The target was a Pseudomonas toxin of the YafQ family, from a type II toxin-antitoxin system, and the sequence used may be a single domain of the protein. The site was a largely hydrophobic helical surface bordered by strands and charged residues, and the binder was a 126-residue nanobody.

Target sequence: MAIYRFSANNSDWCYVGDPYLTLTFVWEYLTLLKIQDTPQFIADFKAQLAAGEDPAPFIEVIQCLEKQLPLPIQHCDNPLAGTGRWCCRISHDWWMIYKADPVAGTITLEQTGSNQYLFE

Starting nanobody: QVQLQESGGGLVAAGGSLRLSCAASGNVSWLNMTGWYRQAPGKERELVASITGRGRTYYADSVKGRFTISRDNAKNTVYLAMASLKPEDTAVYYCAAAYNFRSDSPYLGESSYHYWGQGTQVTVSS

Here is the predicted structure of the unmutated complex.
């Protein structure tokens, strides 16, 4: 159960009067999701590193997911078929499939790679 | 690209001490986990010790109390101080580095390490 704290001055919203950003900030303070991997994800991630991909955007995405922060728009976060599954863009042609389970409090990293590898 | 360079191996008498170094170069600021593995002839490679970016450590039971892992962030170097060495510590010692996705675990499986050094030989004479 999350505990909400409001600023005494609500005009300090980081996102033009959007109360969601304030609630997300409170959530970050109180609850972190546990990141989990899979053998498939580990193999996929190693392949991306071997191909020379920059891990910095991946780290940004993981930190947002762990803290339950909205992904920046360039990461194109989209729901997929199946309960709690999502696809997001790490960088230009590097995507990641993950499963969020809010009841368990976990993010499971399932697959990552090019659009062709993941979806074709 | 990340490169890991081990040094400090060699020949030492039983009961002696060595300090291994693992110097990391390249784009290393995102990595949060370093481990020391060893492989003796005819045996599988095994985890000896590991250290996280926040300084949490793990030691295999066979080396606990004799080996100490530490980190120097200014030099991007991880050390393995080995004391009271025994002939059974003879092995090639490998340094490995990774980003540990599992933020609540101080342990990381061998297959999850992304980068490996070339290894340094430690030989303990009886």
């Amino acid at each position: 159960m999350a505990i909400y704290r409001f600023s005494a001055n609500n005009s300090d919203w980081c996102y033009v009067g959007d109360p969601y950003l304030t609630l997300t900030f409170v959530w970050e303070y109180l609850t972190l999701l546990k990141i989990q991997d899979t053998p498939q994800f580990i193999a996929d991630f190693k392949a991306q590193l071997a191909a020379g991909e920059d891990p910095a955007p991946f780290i940004e995405v993981i930190q947002c997911l762990e803290k339950q922060l909205p992904l920046p728009i360039q990461h194109c976060d989209n729901p997929l078929a199946g309960t709690g599954r999502w696809c997001c863009r790490i960088s230009h042609d590097w995507w990641m499939i993950y499963k969020a389970d809010p009841v368990a409090g976990t993010i499971t990293l399932e697959q990552t790679g090019s659009n062709q590898y993941l979806f074709e | 690209q990340v490169q890991l360079q081990e040094s400090g191996g060699g020949l030492v008498a039983a009961g002696g001490s060595l300090r291994l170094s693992c110097a990391a170069s390249g784009n290393v600021s995102w990595l949060n986990m370093t481990g020391w593995y060893r492989q003796a002839p005819g045996k599988e490679r095994e985890l000896v010790a590991s250290i996280t970016g926040r300084g949490r450590t793990y030691y295999a039971d066979s080396v606990k109390g004799r080996f100490t892992i530490s980190r120097d962030n200014a030099k991007n170097t991880v050390y393995l101080a080995m004391a009271s060495l025994k002939p059974e510590d003879t092995a090639v010692y490998y340094c490995a580095a990774a980003y540990n996705f599992r933020s609540d675990s101080p342990y990381l499986g061998e297959s999850s390490y992304h980068y490996w050094g070339q290894g340094t030989q430690v030989t303990v004479s009886s």

Residues were numbered sequentially along each chain, not by an antibody scheme. All structures and outcomes here were predicted by computation, and none was checked by experiment.

At the start, the nanobody's CDR1 and CDR3 loops covered target F41, F45, L49, P55, F58, I59 and L109, with K34, D37, K46 and E66 around them. Each mutant was built on and compared with the template, meaning the best design so far. All mutations were in the nanobody.

The first mutant combined W to M at position 30, F to Q at 101 and S to F at 112. In CDR1, W30 had rested on target F45, L49, P55 and I59. In CDR3, F101 had sat among target D37, F41, F45, F58 and L109, while S112 grazed D37 and I42. Predicted affinity fell, and no reliable complex emerged. Losing two aromatic rings from a hydrophobic surface was a plausible cause, though the mutations could not be separated.

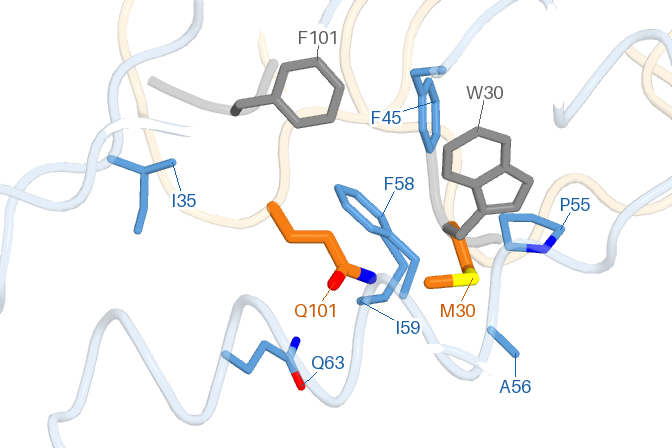
F101Q and W30M laid onto the template's pose near target F45, P55, F58 and I59, with old side chains gray, new ones orange and target residues blue. The close-ups each come from a single predicted structure, whose polar contacts are dashed; only those that persist from model to model count as bonds in the text.

R to Y at position 102 replaced a CDR3 arginine lying against target D37. The mutant was predicted to bind worse, and its placement was uncertain. A positive side chain probably suited that acidic neighbor better than a neutral ring.

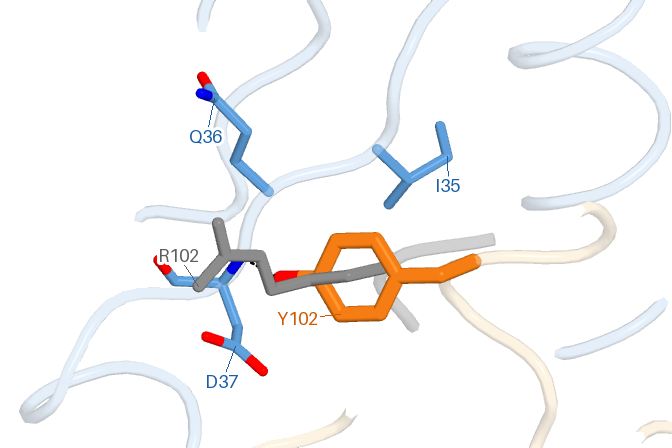
R102Y beside target I35, Q36 and D37.

Next came S to N at position 103 with H to F at 114, both in CDR3. S103 had hydrogen-bonded to target E66, and H114 had leaned on F45 and L49. Predicted affinity rose sharply, and this mutant became the template. F114 kept the histidine's partners and added target K46, N103 made no consistent contact, and the binder's F101 traded D37 for I42. A nonpolar ring probably matched this patch better than histidine, although neither mutation was tried alone.

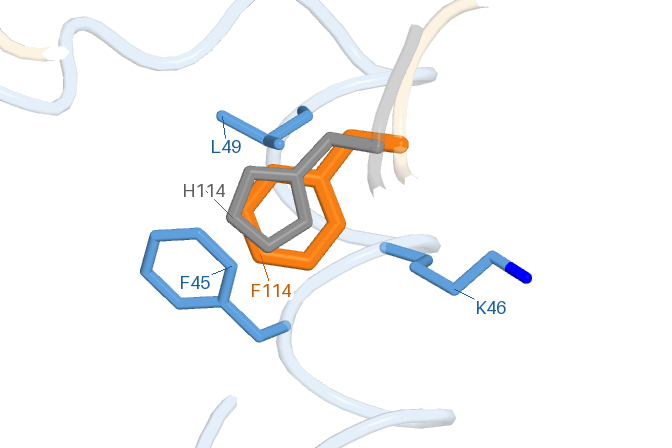
H114F with target F45, K46 and L49.

Another mutant carried W to L at position 30, F to Y at 114 and Y to I at 115. W30 and F114 had both contacted target F45 and L49, which Y115 only brushed. The combination was predicted to be very harmful, and the binding mode was unresolved. Leucine may have covered too little surface, or the new hydroxyl may have sat poorly among nonpolar groups.

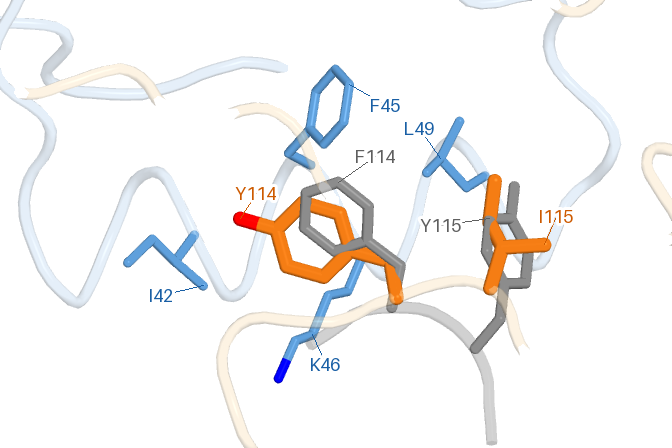
F114Y and Y115I near target I42, F45, K46 and L49.

Y to D at position 99 changed a CDR3 tyrosine resting on target I59. This mutant was far inferior by the score and could not be placed with confidence. Aspartate likely removed the nonpolar contact while putting a charge where shedding water would be costly.

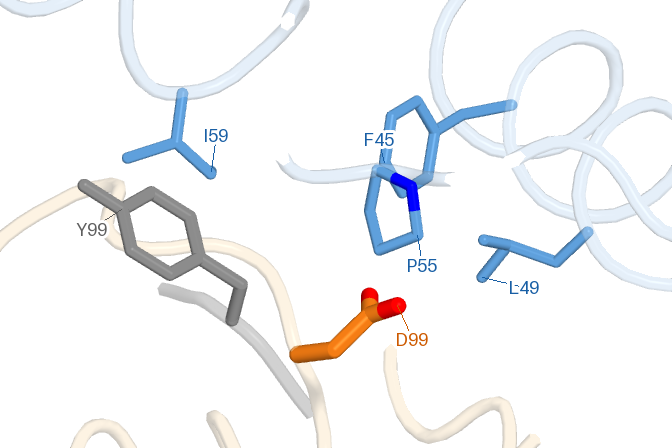
Y99D laid onto the template's pose near target F45, L49, P55 and I59.

S to N at position 111 altered a CDR3 residue whose backbone hydrogen-bonded to target K46. It was predicted to be harmless but brought no clear gain, so serine stayed. The bond persisted, as expected for one that did not use the side chain.

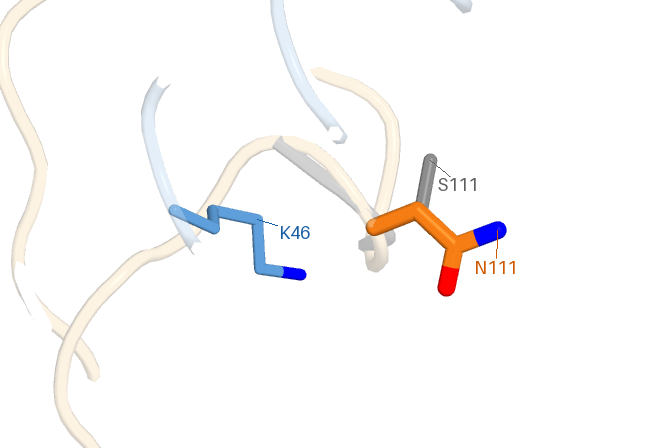
S111N next to target K46.

F to I at position 101 replaced the ring now nestled among target F41, I42, F45, F58 and L109. Predicted affinity dropped steeply. Isoleucine lost those partners and touched I35 instead, while the binder's Y99 picked up F58. Hydrophobicity alone seemed insufficient, probably because a short, branched side chain could not reach into the aromatic cluster as a flat ring did.

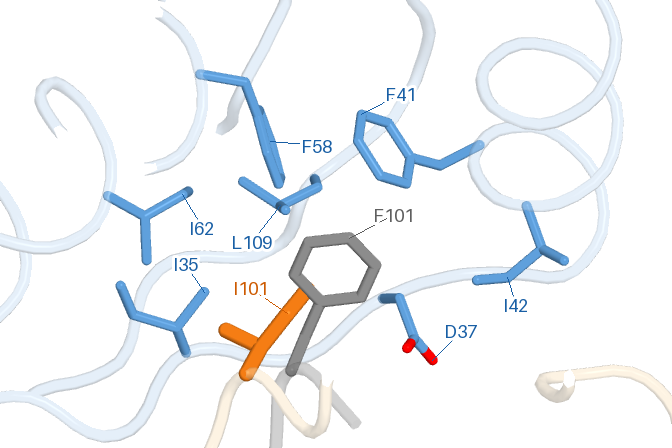
F101I among target I35, F41, I42, F58 and L109.

W to F at position 30 shrank the ring spanning target F45, L49, P55 and I59. The mutant was predicted to bind worse. F30 held the other partners but lost F45, and new contacts from Y99 to target F58 and from F101 to D37 did not compensate. Tryptophan's larger face appeared necessary to span the patch.

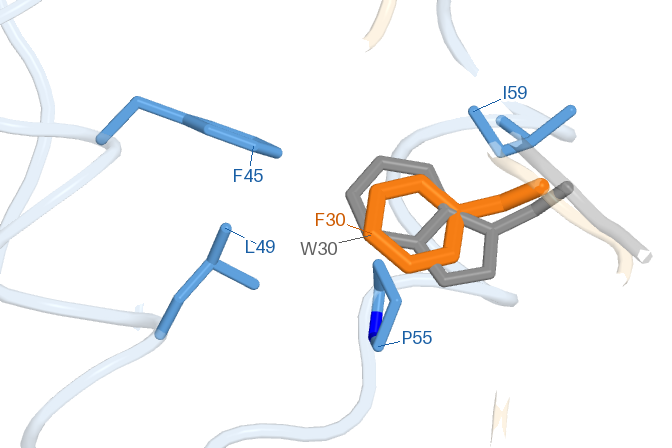
W30F against target F45, L49, P55 and I59.

F to Y at position 101 was then paired with Y to R at 113. F101 had occupied the aromatic cluster, and Y113, also in CDR3, had lightly touched target K46. The pair was predicted to be strongly harmful and gave no dependable structure. A hydroxyl in the hydrophobic cluster or a positive charge near the lysine could each have contributed.

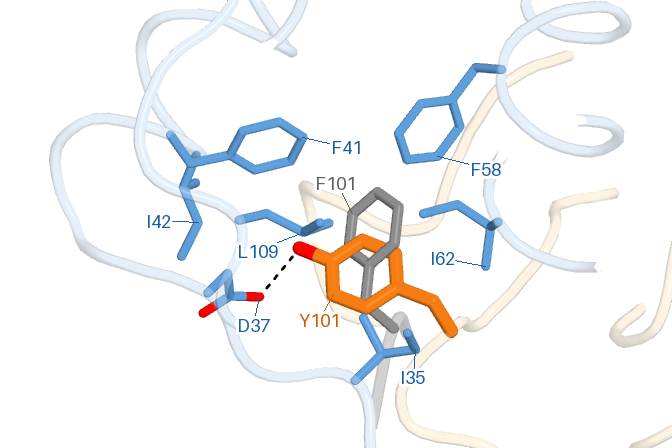
F101Y among target F41, I42, F58, I62 and L109.

The next mutant had N to D at position 27, F to L at 101 and S to Q at 111. N27 in CDR1 had skimmed target D54 and P55, F101 had filled the cluster, and S111 had bonded to K46. Predicted affinity fell a long way. L101 touched target I35, D37 and I62 instead of the aromatics, and Q111 kept the backbone bond. D27 lay near target D54 and R102 near target K34, so repulsion between like charges may have compounded the poorer packing.

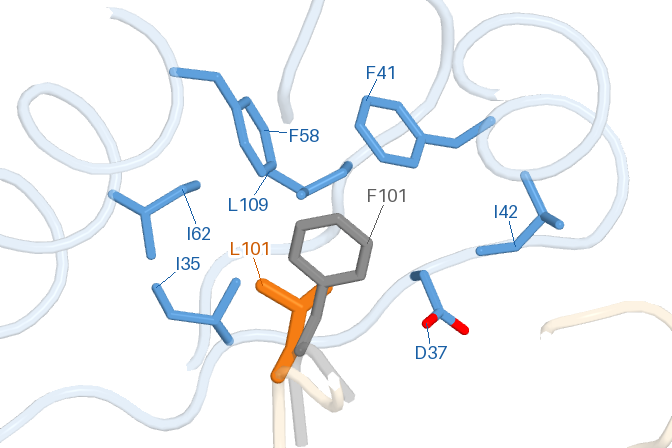
F101L with target I35, D37, F41, F58 and I62.

F to L at position 101 also appeared with S to D at 111 and Y to F at 115, where the old residues had contacted the cluster, target K46 and the edge of L49, respectively. This mutant was much inferior by the score. Positions 111 and 115 kept their contacts, and Y99 gained target F58. L101 reached I35, D37, I62 and L109 but again missed the aromatics, making it the likeliest cause.

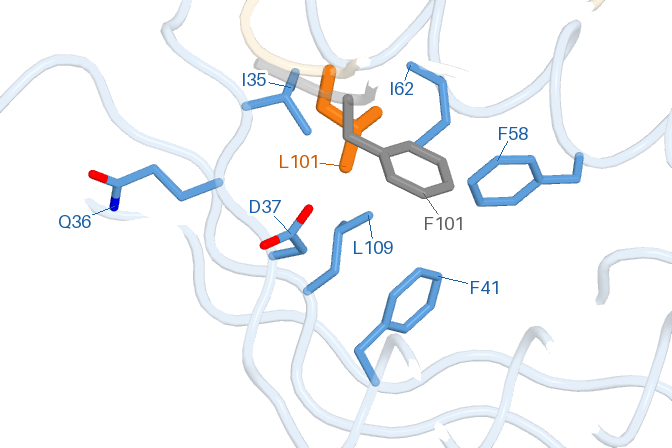
F101L near target I35, D37, I62 and L109.

T to S at position 52 removed a methyl group from a CDR2 residue with no lasting target contact. It was predicted to be helpful and was carried into the template. Serine made no steady contact either, so the interface did not explain the gain.

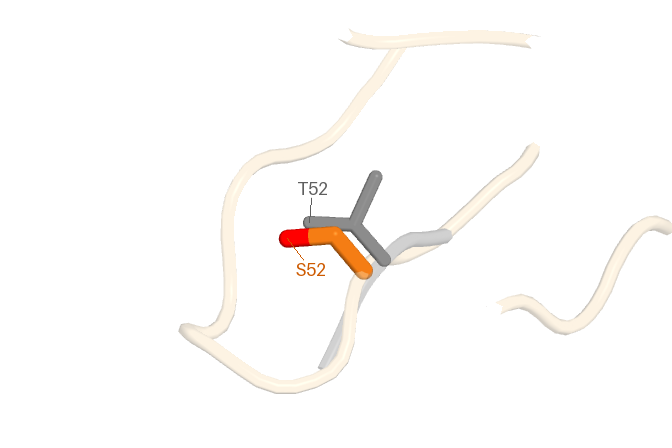
T52S, with no target residue close enough to be drawn.

F to I at position 114 replaced the ring lying on target F45, K46 and L49. The mutant was predicted to bind much worse. I114 retained F45 and L49 but lost K46, while F101 gained I35 and D37. The broad ring probably covered the lysine's nonpolar stem in a way isoleucine could not.

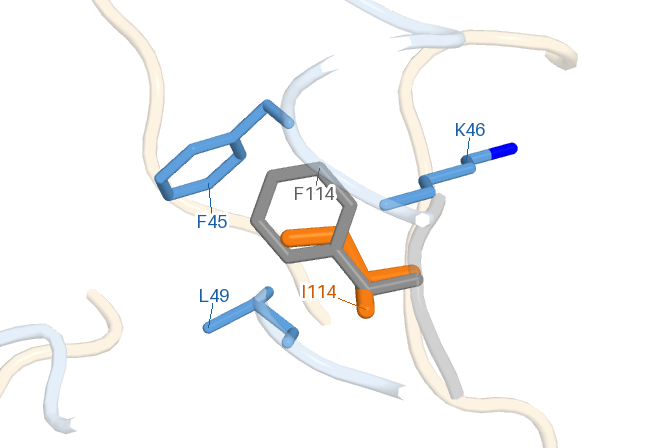
F114I beside target F45, K46 and L49.

Three CDR3 mutations came together: S to G at position 105, P to G at 106 and S to E at 112. S105 and P106 had made no stable target contact, and S112 had grazed I42. The mutant was superior by the score, and all three entered the template. The glycines stayed clear of the target and E112 sat near the like-charged target D37, so contacts did not account for the result. A more flexible loop might have settled better, but no mutant isolated that effect.

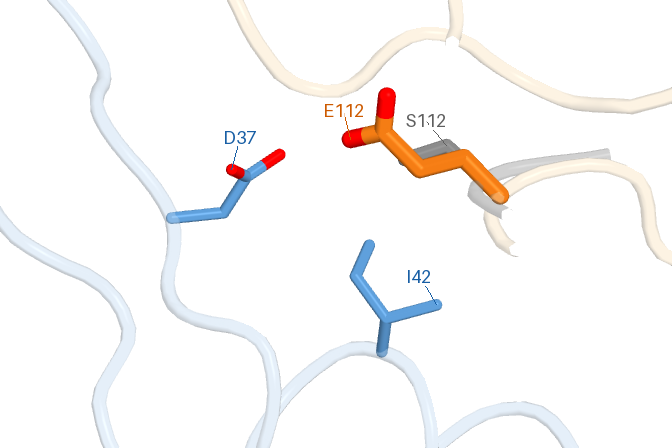
S112E near target D37 and I42.

Y to L at position 99 was combined with Y to L at 113. Y99 had lain on target I59, and Y113 by now made a backbone hydrogen bond to K46. Predicted affinity declined greatly, leaving the pose in doubt. Leucine could in principle keep a backbone bond, so the loss of one or both rings may have weakened packing or the loop's shape.

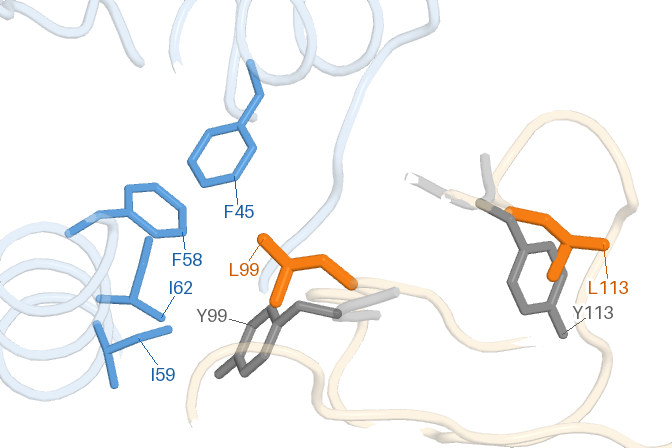
Y99L and Y113L with target F45, F58, I59 and I62.

Y to H at position 99 came with Y to N at 115, replacing tyrosines that rested on target I59 and brushed L49. The mutant was predicted to bind far worse, and no trustworthy arrangement was found. Both replacements were smaller and more polar, probably a poor match for these aliphatic partners.

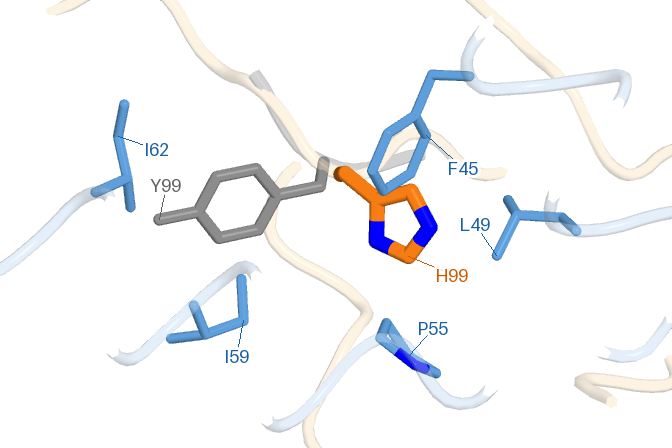
Y99H laid onto the template's pose near target F45, P55, I59 and I62.

N to L at position 103 was tried with F to L at 114. In the current template, N103 had hydrogen-bonded to target E66 and the backbone of L33 and I35, while lying against K34, I35 and E66. F114 had covered F45, K46 and L49. The pair was predicted to be severely harmful, with an uncertain pose. Leucine could supply neither the amide's hydrogen bonds nor the ring's breadth, and either loss may have mattered.

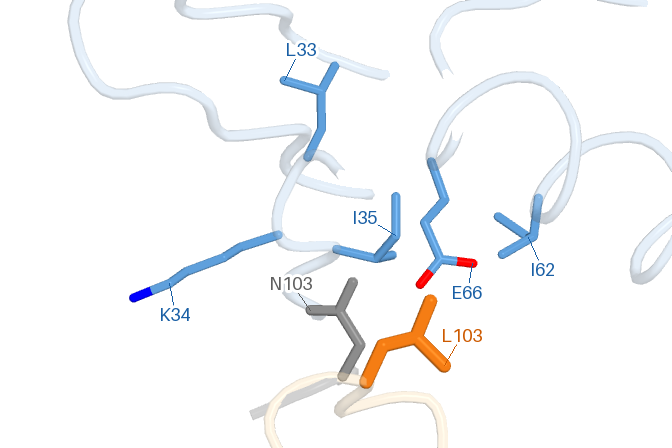
N103L among target L33, K34, I35 and E66.

N to F at position 27, N to I at 103 and Y to G at 115 made up another mutant. N27 had skimmed target D54 and P55, N103 had held its polar network, and Y115 had brushed L49. Predicted affinity fell heavily, and the complex was poorly defined. Isoleucine's inability to replace the amide's bonds was one likely reason, though the other mutations may have shared the blame.

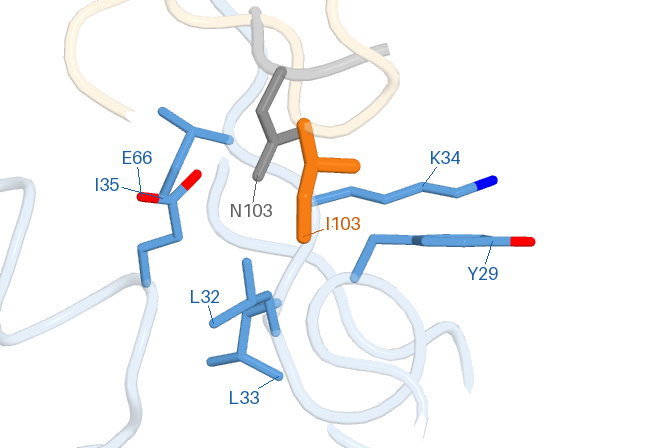
N103I near target L33, K34, I35 and E66.

The best design carried T52S, S103N, S105G, P106G, S112E and H114F. It was predicted to bind far better than the start, with a confidently modelled interface in which R102 formed a salt bridge to target D37.

Final nanobody: QVQLQESGGGLVAAGGSLRLSCAASGNVSWLNMTGWYRQAPGKERELVASISGRGRTYYADSVKGRFTISRDNAKNTVYLAMASLKPEDTAVYYCAAAYNFRNDGGYLGESEYFYWGQGTQVTVSS

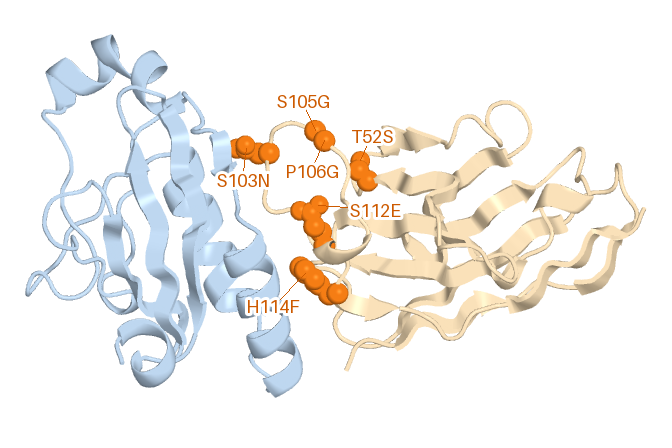
The whole final complex, with the target pale blue, the binder pale orange and side chains that differ from the start as orange spheres.

The predictions favored a binder that covered this target's hydrophobic surface with aromatic rings. Phenylalanine was preferred at 101 among target F41, I42, F45, F58 and L109, and at 114 over F45, K46 and L49. Tryptophan suited position 30, spanning F45 to P55 and I59, and tyrosine suited position 99 against I59. At the polar rim, the models favored arginine at 102 beside target D37 and, less certainly, asparagine at 103 bonded to E66 and the nearby backbone. Positions 111 and 113 held target K46 through their backbones, and 111 accepted either serine or asparagine. The clearest things to avoid were branched aliphatic replacements at 101 and 114, a smaller ring at 30 and an acid at 99. Nonpolar residues at 103 also looked unfavorable, though they were tried only alongside other mutations.